Scientist: The target is a PIN domain-containing protein from Bacillales, with this sequence: MSLMYRDPPKVLIDTTVLCGAIRRPGGVNERILKLGRTDLLYQPVISKLCLLEFYRKALEGLRQVTFTPDEIETFIHYMISPILDLHPPVNSAVGRYSIETVIREHRPLKEVLELLSGYSIEEADDFAISSELKEPLHQFDQNDFHVWITAVQAECDLIVTSNTKRFPKQIGTIKRIHPSDFYRLMIEDSSK

The starting minibinder is: MKFSEKLRKPLKKIKRRIDDEEMIFILLVIVFKRHGVDFTDEEVEELAERMANSPDDDFIDELV

Colleague: All structures and outcomes here come from computational prediction, without experimental confirmation.

Scientist: What does the first trial, V31I in the binder, do?

Colleague: It gives a predicted gain and becomes the working design. In the binder's second helix, valine only grazes the target's L40, while isoleucine rests against it. The extra carbon may improve the hydrophobic fit.

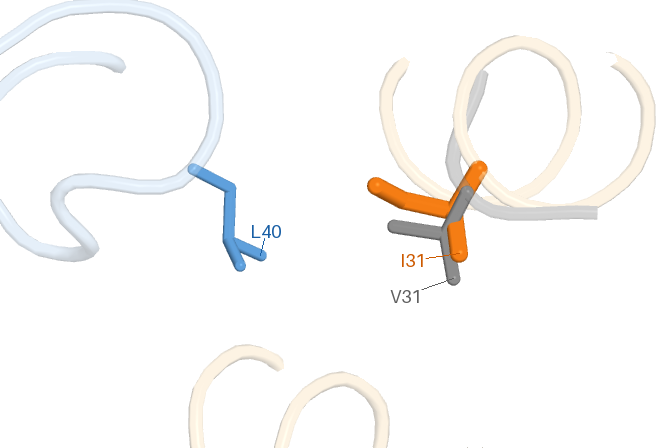
V31I beside target L40, with the old side chain gray, the new one orange and target residues blue. These views use one predicted model apiece and draw its polar contacts as dashes; some don't hold up in repeat predictions, and the text doesn't count them.

Scientist: And P10F, in the first helix?

Colleague: Computed binding goes down, so proline stays. Both side chains lie against target L40, so the ring finds no new partner. Binder K13 gains contact with target T38, but binder I18 loses target R37, perhaps because the bulkier residue reseats the helix.

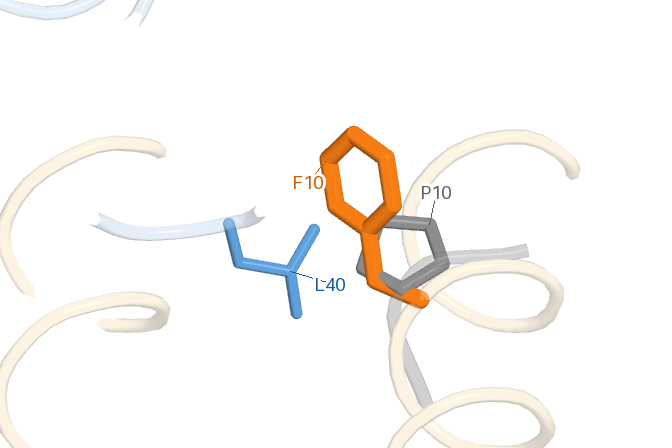
P10F with target L40.

Scientist: What about K33R?

Colleague: The prediction is essentially unchanged, and the mutation is set aside. This second-helix lysine brushes target S191, and arginine only brushes S190 and S191. A salt bridge appears between binder K13 and target D39, without evident benefit.

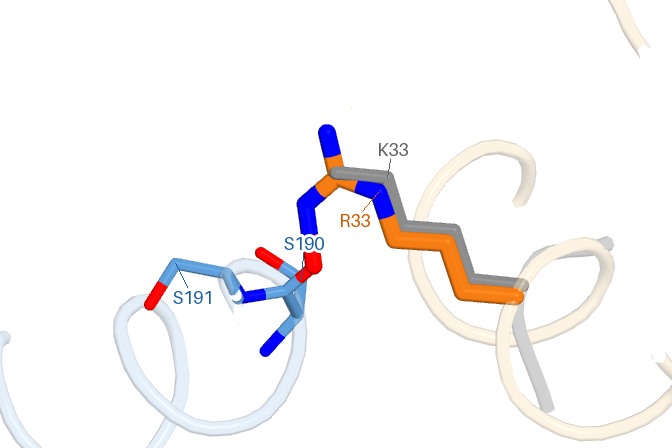
K33R with target S190 and S191.

Scientist: How does I26Y fare?

Colleague: The modelled interaction gets weaker, so it is dropped. Either residue sits against target I187 from the second helix, and binder I30 even adds contact with target S191. Tyrosine may be too bulky or polar here, but the contacts don't settle that.

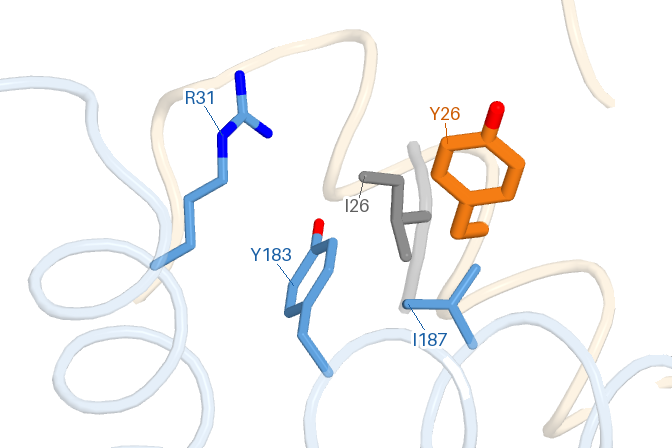
I26Y near target R31, Y183 and I187.

Scientist: Suppose R17E and I30S go in together?

Colleague: That brings a large predicted loss, and neither is kept. From the first helix, R17 lies across target R37, T38 and L86. Glutamate forms a salt bridge and a backbone hydrogen bond with R37 but gives up the other two. In the second helix, serine merely skims target L41 and S190, where isoleucine nestles against L41 and I187. The binder moves and loses its D20 salt bridge to target K34. Lost nonpolar contact may outweigh the new charge pair, though the mutations can't be separated.

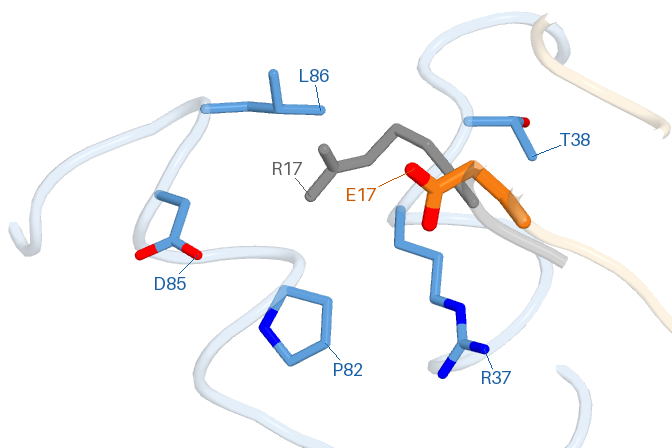
R17E with target R37, T38, P82, D85 and L86.

Scientist: And R17K with R34Y?

Colleague: The pair is predicted to impair binding severely and is discarded. Lysine retains the positive charge and contacts target R37, including a backbone hydrogen bond, but misses T38 and L86. In the second helix, tyrosine touches target M4 and Y5, while arginine touches Y5 and hydrogen-bonds to L40's backbone. Either set of lost contacts could matter.

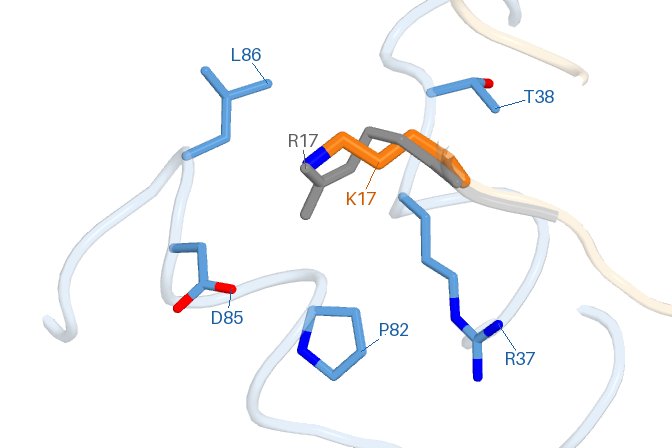
R17K with target R37, T38, P82, D85 and L86.

Scientist: What happens with D56S?

Colleague: Computed binding holds level, and the working design stands. Neither residue in this binder loop makes lasting contact with the target, which probably explains why the charge is dispensable.

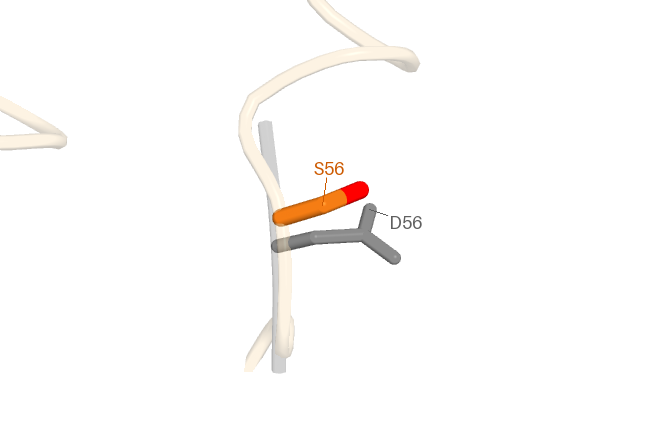
D56S, with no target residue close enough to be drawn.

Scientist: What about I18L together with K33R?

Colleague: The modelled interaction gets stronger, and both join the working design. In the loop after the first helix, leucine settles against target K34 and T38, whereas isoleucine contacts R37 and T38. Binder L27 also reaches T38, and binder K13 pairs with target D39, although binder R34 loses its hydrogen bond to target L40. R33 has no consistent partner and makes little difference alone, so leucine's different branching is the likelier cause.

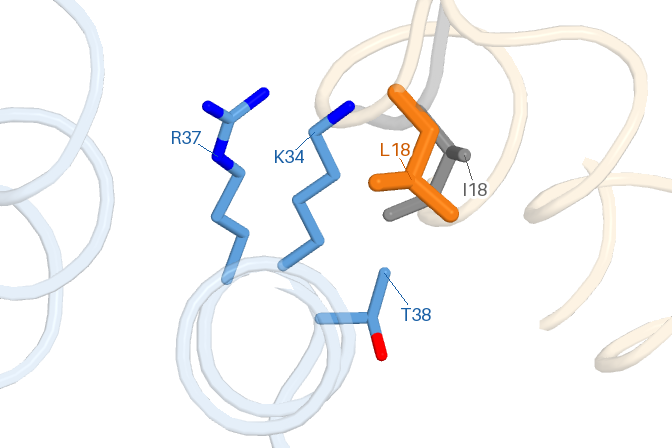
I18L with target K34, R37 and T38.

Scientist: What does E62D do in the fourth helix?

Colleague: Computed binding falls sharply, so glutamate stays. It has no stable target contact, whereas aspartate faintly touches target R23, R24 and R63 as the binder changes position. The contacts don't explain why so small a change costs so much.

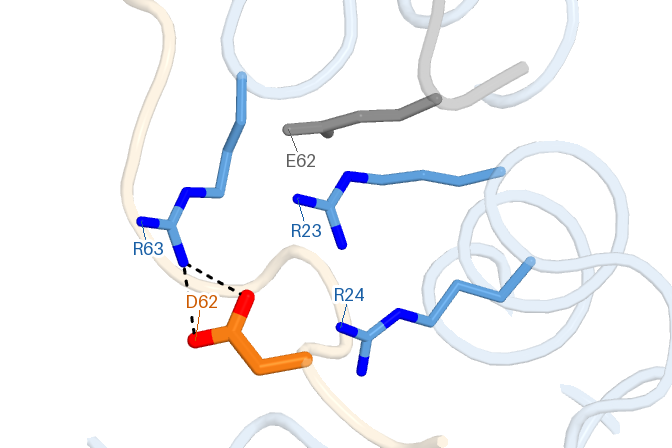
E62D near target R23, R24 and R63, with the old binder overlaid on the new pose.

Scientist: And I30F?

Colleague: It is predicted to improve binding and is carried forward. Phenylalanine keeps target L41 and exchanges I187 for L3 and M4, so the broad ring seems to gather several hydrophobic loop residues around it. Binder V29 now meets target S190, and binder R33 meets M4. Binder K13 swaps its salt bridge for a hydrogen bond to target T38's backbone.

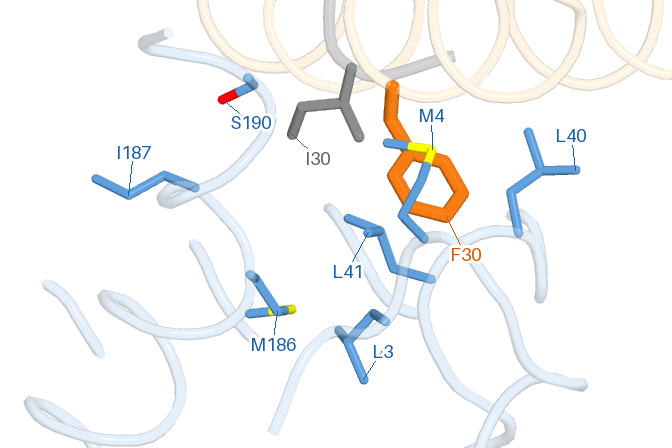
I30F among target L3, M4, L40, L41, M186, I187 and S190.

Scientist: How does R17A turn out?

Colleague: The predicted loss is large, and arginine stays. Alanine reaches target R37 but neither T38 nor L86. Binder L18 and L27 also lose T38, as does the K13 hydrogen bond. In this design, the long side chain may help organize the contacts around T38.

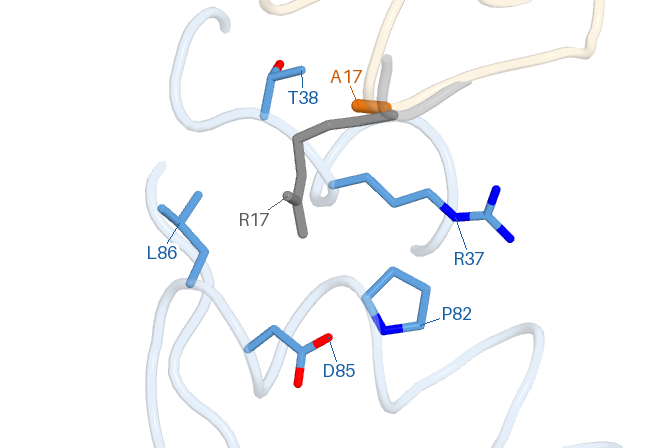
R17A with target R37, T38, P82, D85 and L86.

Scientist: What about I14Q with F30Y?

Colleague: The modelled interaction gets much weaker, so both are dropped. I14, in the first helix, lies against target L40, and F30 against L3, M4 and L41. Neither replacement holds onto the target, and the binder docks differently. Adding polar groups to a hydrophobic patch is a plausible cause, though either mutation could be responsible.

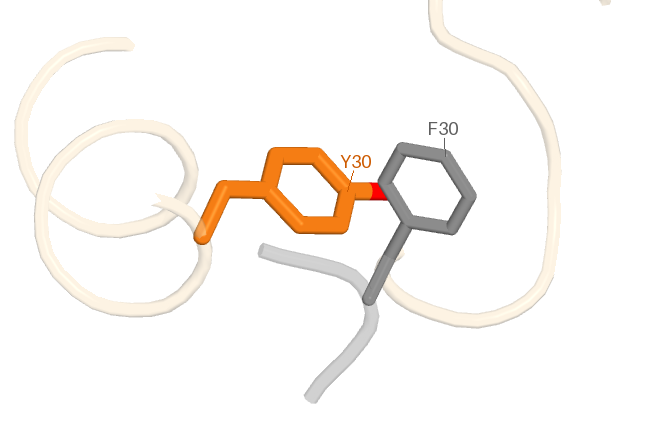
F30Y, with the old binder overlaid on the new pose and no target residue close enough to be drawn.

Scientist: And R17G with F30V?

Colleague: Predicted binding is about the same, and the working design stands. Glycine makes just a backbone hydrogen bond to target R37, and binder K13 loses target T38. Valine leaves target L3, M4 and L41 for I187 and S190. Given the alanine result, the contacts don't explain this tolerance, but arginine is evidently not required in every combination.

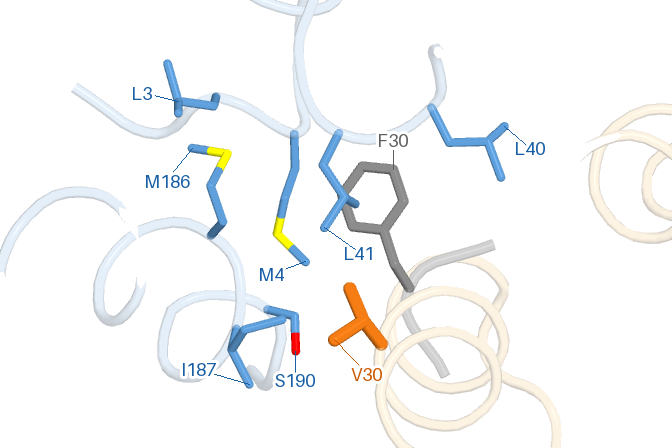
F30V among target L3, M4, L40, L41, M186, I187 and S190.

Scientist: What comes of R34K?

Colleague: There is no real predicted change, so arginine remains. Lysine preserves the contact with target M4 but lacks arginine's hydrogen bond to the backbone of target R6. That bond seems dispensable when a long, flexible, positive side chain remains.

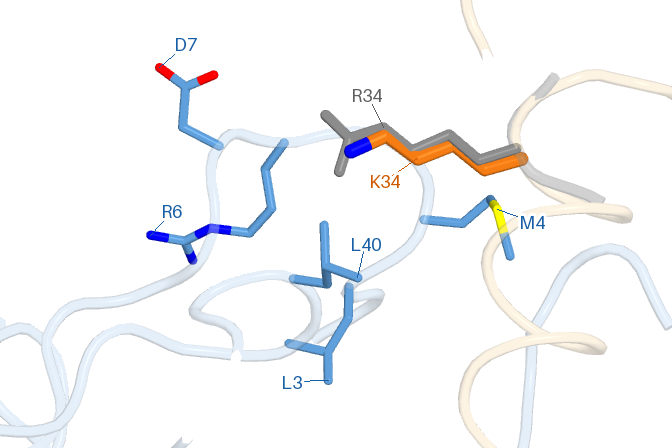
R34K with target L3, M4, R6, D7 and L40.

Scientist: And I31M?

Colleague: Computed binding hardly moves, and isoleucine stays. Methionine doesn't sustain the contact with target L40, and binder L18 and L27 lose target T38, while binder K13 regains its salt bridge with target D39. So touching L40 may not be the whole reason isoleucine does better than valine.

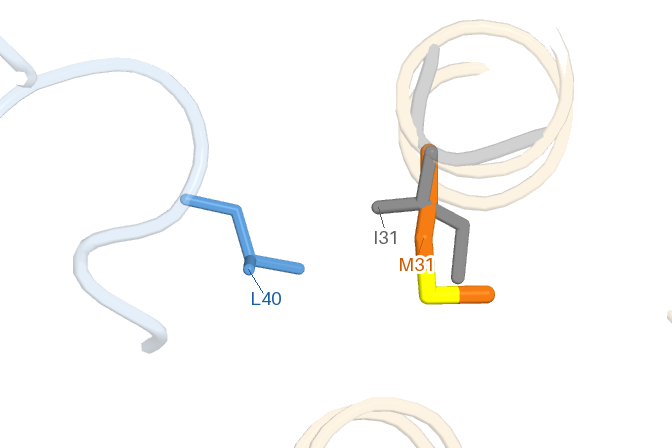
I31M beside target L40.

Scientist: What does P10V with F30N do?

Colleague: It gives a steep predicted loss, and neither is adopted. Valine contacts target L3 and L40, where proline now only skims L40. Asparagine, however, makes just glancing contact with target L41, M186 and I187 in place of phenylalanine's close fit. The binder slips, and its V29 and R33 lose their hold on target S190, M4 and K192. A polar amide among hydrophobic residues is the natural suspect, but it isn't isolated here.

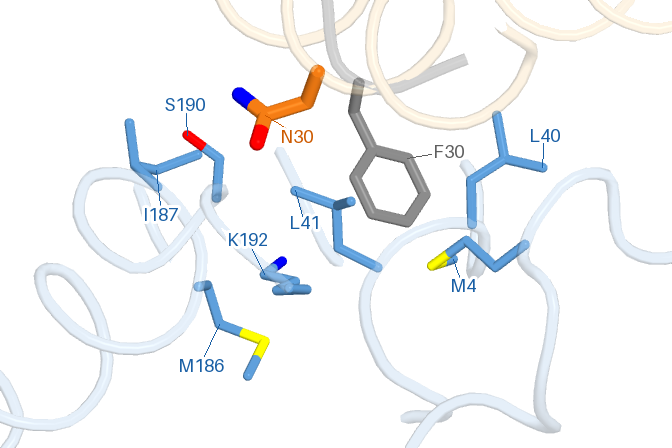
F30N among target M4, L40, L41, M186, I187, S190 and K192.

Scientist: How about R34Y alone?

Colleague: It is predicted to impair binding and isn't kept. Tyrosine meets target Y5, giving up M4 and the hydrogen bond to R6. Binder F30 also trades target L3 and M4 for Y5 and S190. Since lysine does without that bond, disturbed packing around M4 is the likelier cause.

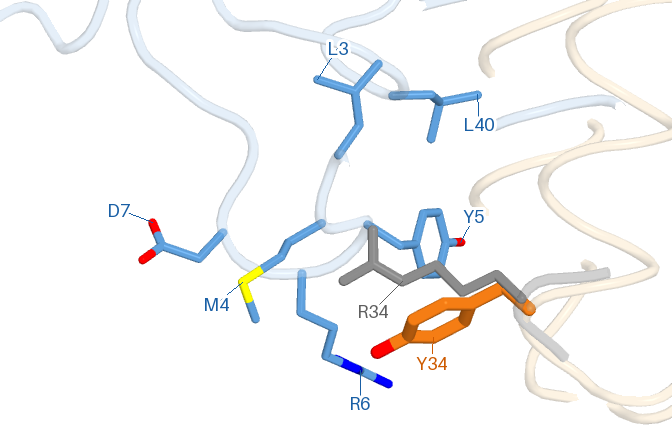
R34Y with target L3, M4, Y5, R6, D7 and L40.

Scientist: Which design comes out best overall?

Colleague: The one carrying I18L, I30F, V31I and K33R, with a large predicted gain over the start and a confidently modelled interface: MKFSEKLRKPLKKIKRRLDDEEMIFILLVFIFRRHGVDFTDEEVEELAERMANSPDDDFIDELV

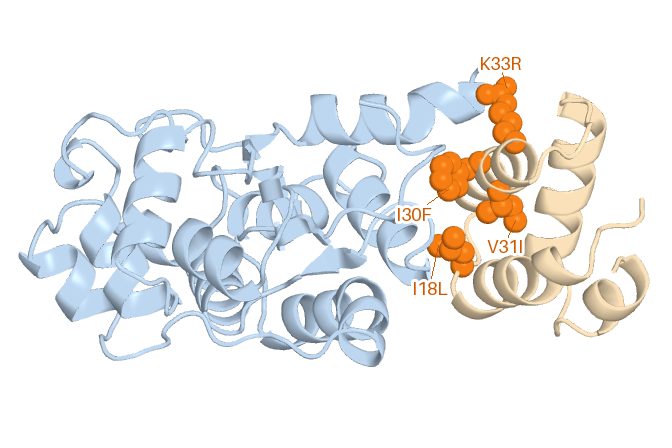
The final complex, with the target pale blue, the binder pale orange and side chains that differ from the start as orange spheres.

Scientist: So what does this target want from a binder?

Colleague: The predictions favor hydrophobic coverage of target L35, T38, L40 and L41, extending to L3 and M4. On the binder, that means isoleucine at 14, leucine at 18, M23, I26 and L27 along the second helix, and isoleucine or methionine at 31. Phenylalanine at 30 beats isoleucine, although valine is tolerated alongside G17.

Around that patch, they favor arginine at 17, spanning target R37, T38 and L86, and arginine or lysine at 34 against target M4. Binder K13 hydrogen-bonds to target T38, while binder D20 and E22 form salt bridges with target K34 and R31, though none of these three is mutated. Positions 33 and 56 tolerate the substitutions tried.

The predictions disfavor aromatic replacements at binder positions 10, 26 and 34, alanine at 17 and aspartate at 62. Polar residues at 14 and 30 also look best avoided, although that evidence comes only from paired mutations.